The target is a secreted protein from Actinomycetes, and the sequence here may be just one domain of it. The site is largely helical, with a hydrophobic patch, many charged side chains and flanking loops that include tryptophans. The binder is a helical minibinder of 94 residues.

Target sequence: MALEDQLPALVGVVVGAVGSYVAAHFTERSRWRRARAERWDEKRFHTYMTYANTLKAQLRVAQRIGAARGFQNVADPLEPDEGLALLADAESRRASEWEAVLLVGDAETIGAARAWHEAVWNLELYARGMREDPAGWSRAYGQISQARDAFYACARRDLGITGPPPPSGRWPRPWQQPDLS

Starting binder: DFEEELAEALDDDEINELAEALYAAEDAVYAFFSRLFARLSSRREAADDGGGDEAEELSRAIRLLMALRFAFNEIFDYLYDILEELKRLKERRR

All structures and binding outcomes here are computed, not measured. Every change is to the binder, and each candidate is built on and compared with the best design so far.

## Candidate 1: Tyr23Asp, Phe70Tyr

In silico, the affinity of the Tyr23Asp and Phe70Tyr variant declines relative to the starting design. On helix 2, Asp23 trades packing against target Arg60 for a salt bridge. On helix 3, Phe70 nestles among the target's Phe45, Met49, Ala155, Arg156, Leu159 and Ile161, whereas Tyr70 keeps Phe45 and Arg156, hydrogen bonding to the latter. The binder shifts, and its Arg63 loses target Asp41. A hydroxyl may suit this greasy pocket poorly, but either change could be responsible.

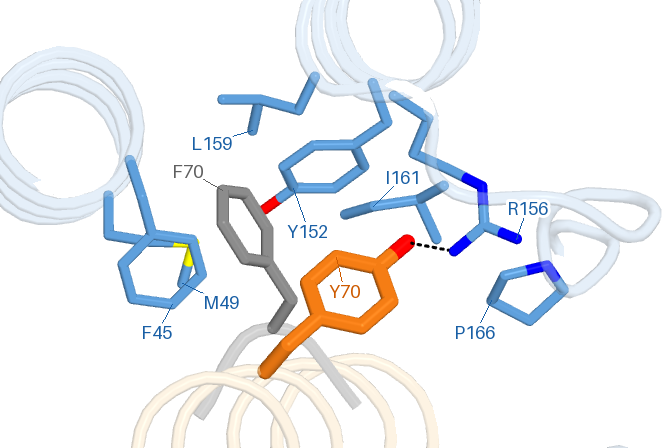
Phe70Tyr, with the old side chain gray, the new one orange, and target residues including Phe45, Met49 and Arg156 blue. The close-ups each come from a single predicted structure, whose polar contacts are dashed; some don't hold up in repeat predictions, and the text doesn't count them.

## Candidate 2: Glu26Gln

The predicted outcome of Glu26Gln for target engagement is a large loss. Glu26, on helix 2, forms a salt bridge with target Lys56, and the variant cannot be placed reliably on the target. Glutamine is similar in size but neutral, which suggests that the charge matters.

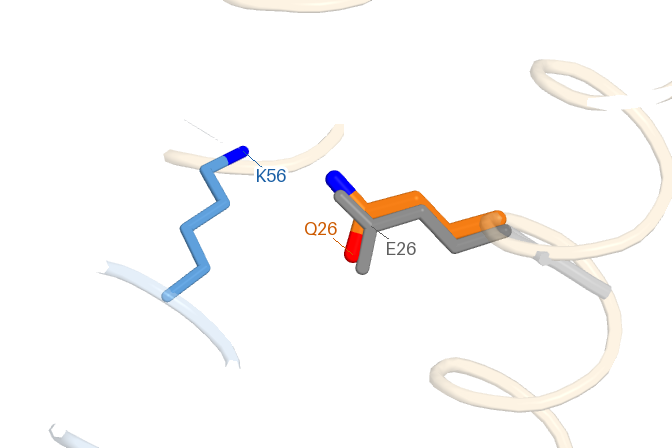
Glu26Gln beside target Lys56, with the variant overlaid on the earlier pose.

## Candidate 3: Tyr78Pro

The Tyr78Pro mutant is expected to bind less avidly than the starting design. Tyr78 lies against the target's Arg170, Trp171 and Pro172 and hydrogen bonds to that loop's backbone. Proline keeps only Trp171, and the binder moves, breaking its Asp81 salt bridge to target Arg148. Proline probably also strains helix 3.

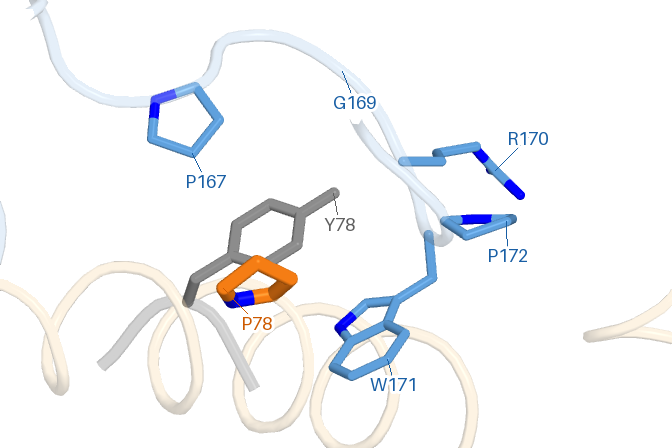
Tyr78Pro with target Arg170, Trp171 and Pro172.

## Candidate 4: Glu26Asp, Asp77Ser

Together, Glu26Asp and Asp77Ser make predicted binding much stronger. The shorter Asp26 still pairs with target Lys56. On helix 3, Asp77 bridges to the target's Lys56 and Arg148 but sits near its like-charged Asp149, while Ser77 hydrogen bonds to both Arg148 and Asp149. The binder resettles, bringing its Tyr30 against target Asn53. Relief of repulsion is a plausible cause, though neither change is tested alone. Both are carried forward.

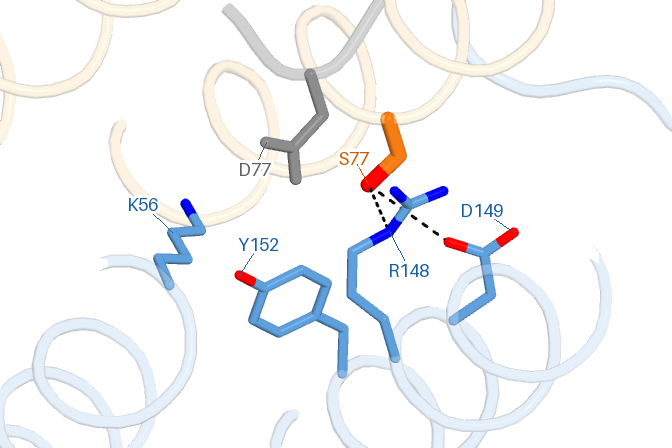
Asp77Ser among target Lys56, Arg148, Asp149 and Tyr152.

## Candidate 5: Tyr23Phe

If the binder undergoes Tyr23Phe, its complex is predicted to form more readily. The ring still rests on target Arg60, but its hydrogen bond to target Gln63 goes with the hydroxyl. Binder Glu84 now bonds to Gln63, binder Asp81 to target Tyr141, and binder Glu3 pairs with target Arg170. The benefit may come from these rearrangements. Phe23 is kept.

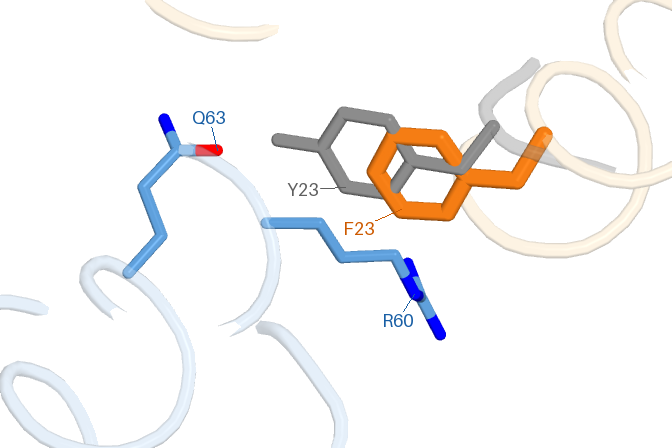
Tyr23Phe with target Arg60 and Gln63.

## Candidate 6: Ala19Ser

The computed affinity of the Ala19Ser variant falls below that of the best design so far. Neither side chain at this helix 2 position touches the target steadily, so direct contacts do not explain it. Serine favors helices less than alanine, and the effect may be indirect: nearby binder Asn16 loses its contact with target Val74.

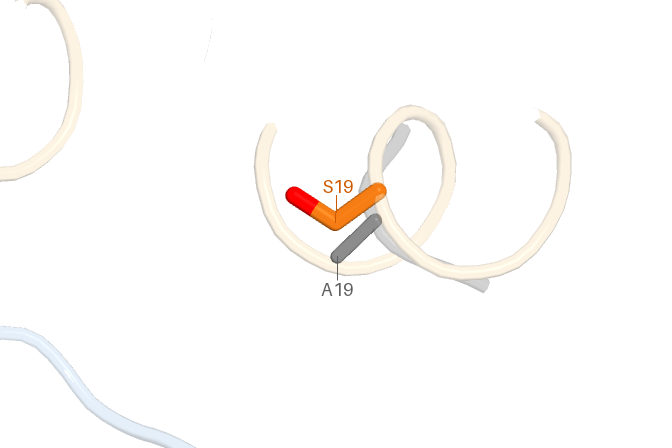
Ala19Ser, with no target residue near enough to draw.

## Candidate 7: Glu3Lys, Met66His

For modelled engagement of the target, Glu3Lys with Met66His is a large loss, and no dependable binding arrangement emerges. Beforehand, Glu3 on helix 1 pairs with target Arg170 and Arg173, while Met66 on helix 3 sits against target Phe45 and Ile161. Charge repulsion, a polar ring in a hydrophobic patch, or both could be at fault.

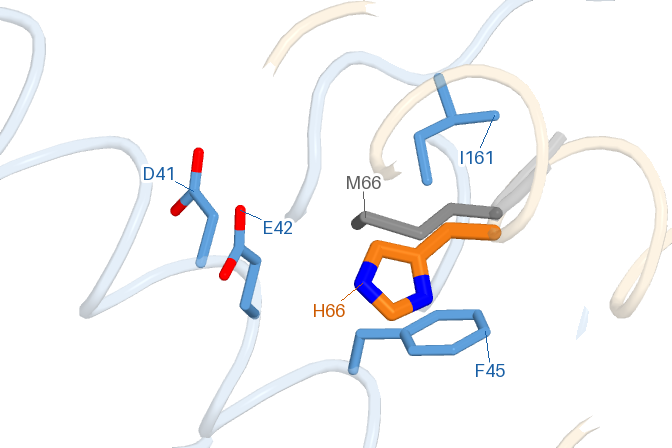
Met66His overlaid on the earlier pose, near target Phe45 and Ile161.

## Candidate 8: Ile75Val

The Ile75Val mutant is expected to bind about as well as the best design so far. Both side chains reach from helix 3 to target Trp171, so the extra carbon seems to add little. Ile75 stays.

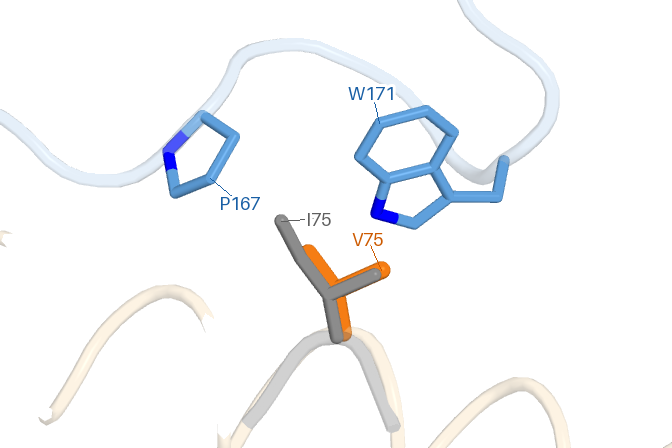
Ile75Val with target Pro167 and Trp171.

## Candidate 9: Glu74Lys, Arg92Lys

Glu74Lys and Arg92Lys make predicted binding far weaker, leaving the binder's placement uncertain. Both lie on helix 3, where Glu74 forms a salt bridge with target Arg156 and touches target Trp171, while Arg92 has no lasting partner. Reversing the charge beside Arg156 is the likelier cause, although the pair does not isolate it.

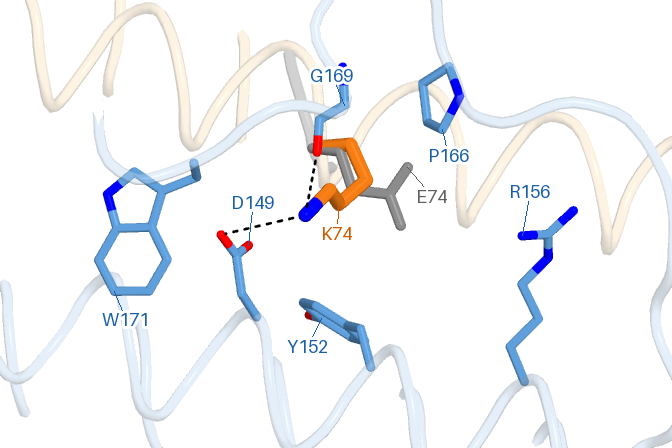
Glu74Lys with target Tyr152, Arg156 and Trp171.

## Candidate 10: Asp26Phe

With Asp26Phe, the complex is predicted to form far less readily. A bulky, uncharged ring replaces the partner of target Lys56, and no trustworthy pose results. Since glutamine also fares badly here and both acids are accepted, the position appears to need a negative charge.

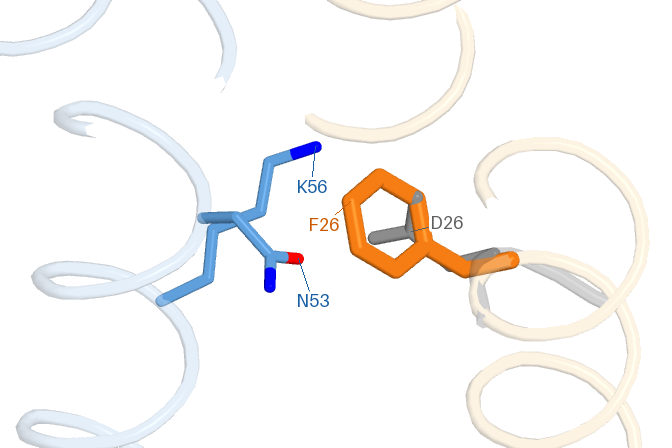
Asp26Phe overlaid on the earlier pose, beside target Asn53 and Lys56.

## Candidate 11: Asp81Glu

In silico, the Asp81Glu variant's affinity declines relative to the best design so far. From helix 3, Asp81 hydrogen bonds to the target's Tyr141 and Ser145, pairs with its Arg148 and touches its Trp175. Glu81 loses all of these yet remains near the negative target Asp149. With the charge unchanged, the extra length seems to spoil the fit.

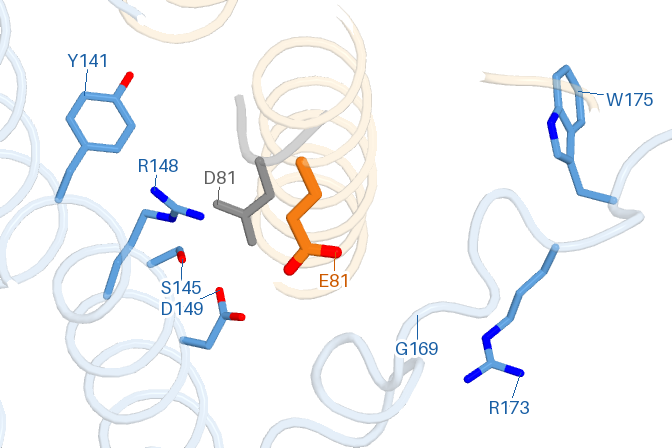
Asp81Glu among target Tyr141, Ser145, Arg148, Asp149 and Trp175.

## Candidate 12: Glu84Trp, Lys87Met

The computed outcome of Glu84Trp with Lys87Met is essentially no change in engagement. Late in helix 3, Trp84 gives up glutamate's hydrogen bonds to target Gln63 and Gln72, keeps target Tyr141 and Trp175, and adds packing against target Gln72 and Trp137. Met87 retains lysine's contacts with the target's Gln72 and Val74 and adds its Asn73. Extra packing may offset the lost polar bonds. Neither change is kept.

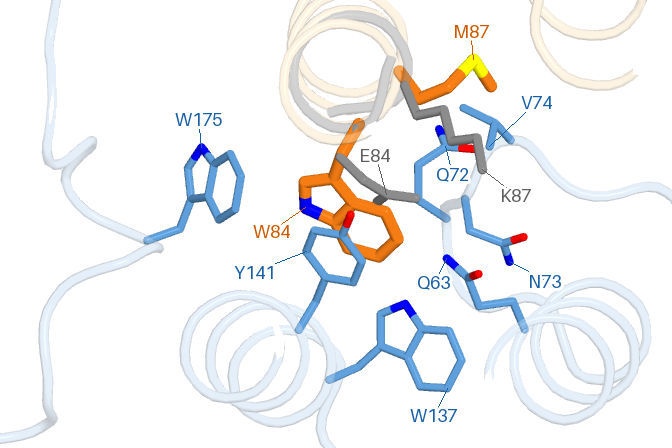
Glu84Trp and Lys87Met near target Gln72, Trp137, Tyr141 and Trp175, with the old binder overlaid on the new pose.

## Candidate 13: Glu84Leu

The Glu84Leu mutant is expected to bind less avidly than the best design so far. Leucine touches only target Tyr141, losing the target's Gln63, Gln72 and Trp175. Like tryptophan, it forfeits the hydrogen bonds, but it may be too small to compensate by packing.

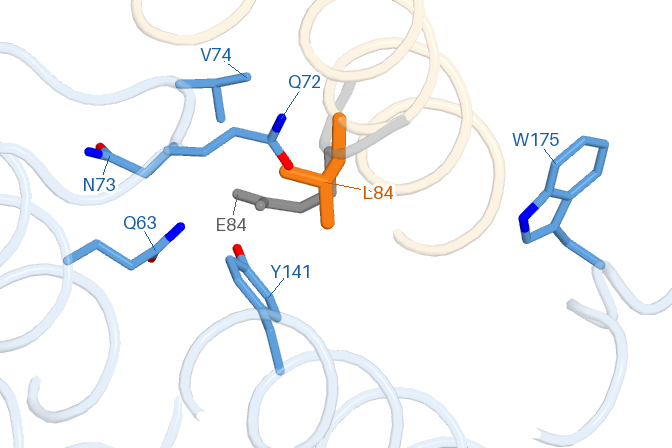
Glu84Leu with target Gln63, Gln72, Tyr141 and Trp175.

## Candidate 14: Glu91Asn

Glu91Asn makes no real difference to predicted binding. Near the end of helix 3, Glu91 leans on target Gln72, while Asn91 only grazes the target loop from Gly70 to Asn73. This peripheral contact seems to matter little, and Glu91 stays.

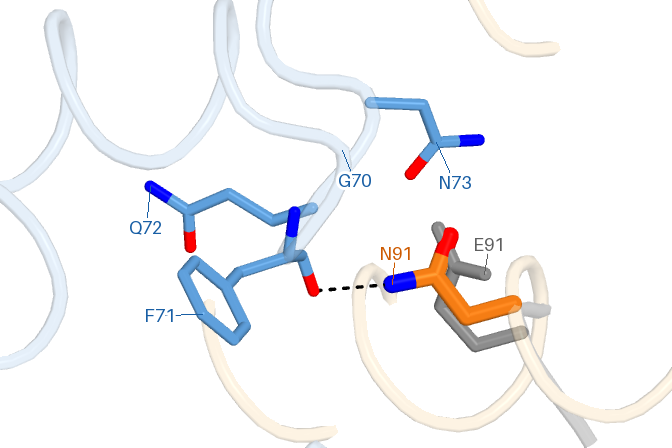
Glu91Asn beside target Gly70, Phe71, Gln72 and Asn73.

## Candidate 15: Arg44Ser, Ser77Asp

If the binder undergoes Arg44Ser and Ser77Asp, its complex is predicted to form much less readily, and its geometry is unresolved. Ser44 removes a helix 2 salt bridge to target Glu42, along with a like-charge approach to target Arg39. Asp77 replaces the serine bonded to target Arg148 and returns an acid to the vicinity of target Asp149. Either could hurt, though the starting design docks with Asp77 present.

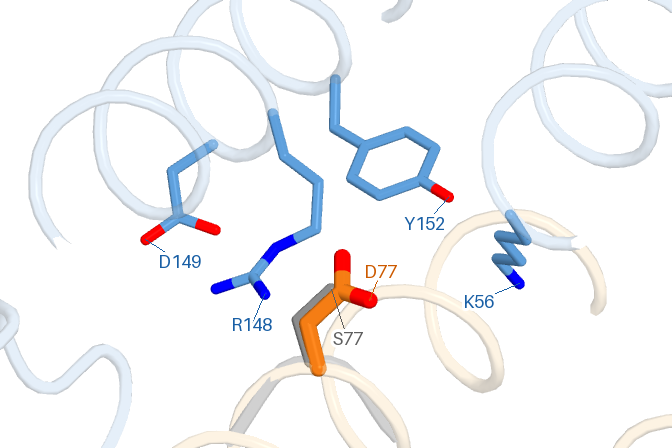
Ser77Asp overlaid on the earlier pose, near target Lys56, Arg148 and Asp149.

## Candidate 16: Glu3Tyr, Arg69Tyr

The modelled affinity of the Glu3Tyr and Arg69Tyr variant is on par with the best design so far. Tyr3 exchanges salt bridges to target Arg170 and Arg173 for a hydrogen bond to the backbone of target Pro172 and contact with target Pro174. On helix 3, Tyr69 covers target Phe45 and Met49 as arginine does, without a positive charge near target Lys56. Both changes may be neutral, or they may cancel. Neither is kept.

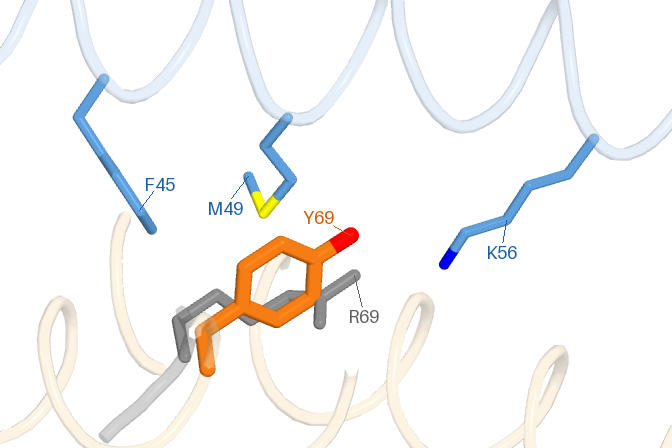
Arg69Tyr with target Phe45, Met49 and Lys56.

## The resulting design

The overall best is candidate 5, which carries Tyr23Phe, Glu26Asp and Asp77Ser. It is predicted to bind far better than the start, with a confidently modelled interface.

Final binder: DFEEELAEALDDDEINELAEALFAADDAVYAFFSRLFARLSSRREAADDGGGDEAEELSRAIRLLMALRFAFNEIFSYLYDILEELKRLKERRR

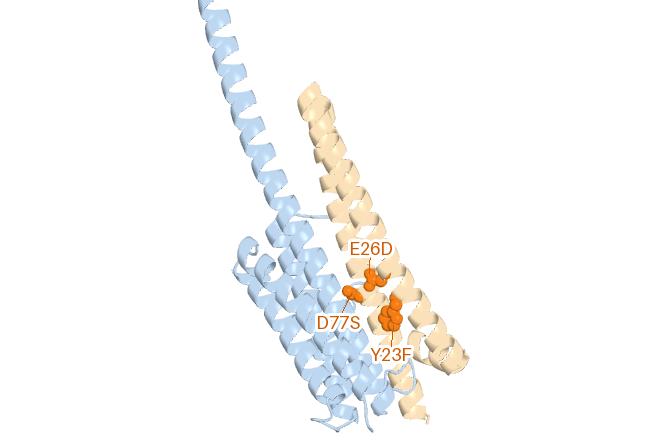
The whole final complex, with the target pale blue, the binder pale orange, and side chains that differ from the start as orange spheres.

## What this target wants

The predictions favor a hydrophobic center surrounded by matched charges. Binder Met66 and Phe70 cover the patch around target Phe45 and Ile161, and binder Glu74 pairs with target Arg156, though these positions are tested only in double changes. Single changes give firmer support for an acid at binder position 26 facing target Lys56, phenylalanine over tyrosine at 23 against target Arg60, tyrosine over proline at 78 against target Trp171, and the short aspartate at 81 beside target Arg148.

A small, neutral, polar residue appears to suit binder position 77, at least alongside Asp26. Position 84 seems to need either hydrogen bonds or broad packing, while 75 and 91 tolerate the smaller side chains tried.

The predictions disfavor removing the charge at binder position 26, lengthening 81, and placing proline at 78, leucine at 84 or serine at 19. More tentatively, they argue against polar groups in the hydrophobic patch and lysines facing the target's arginines.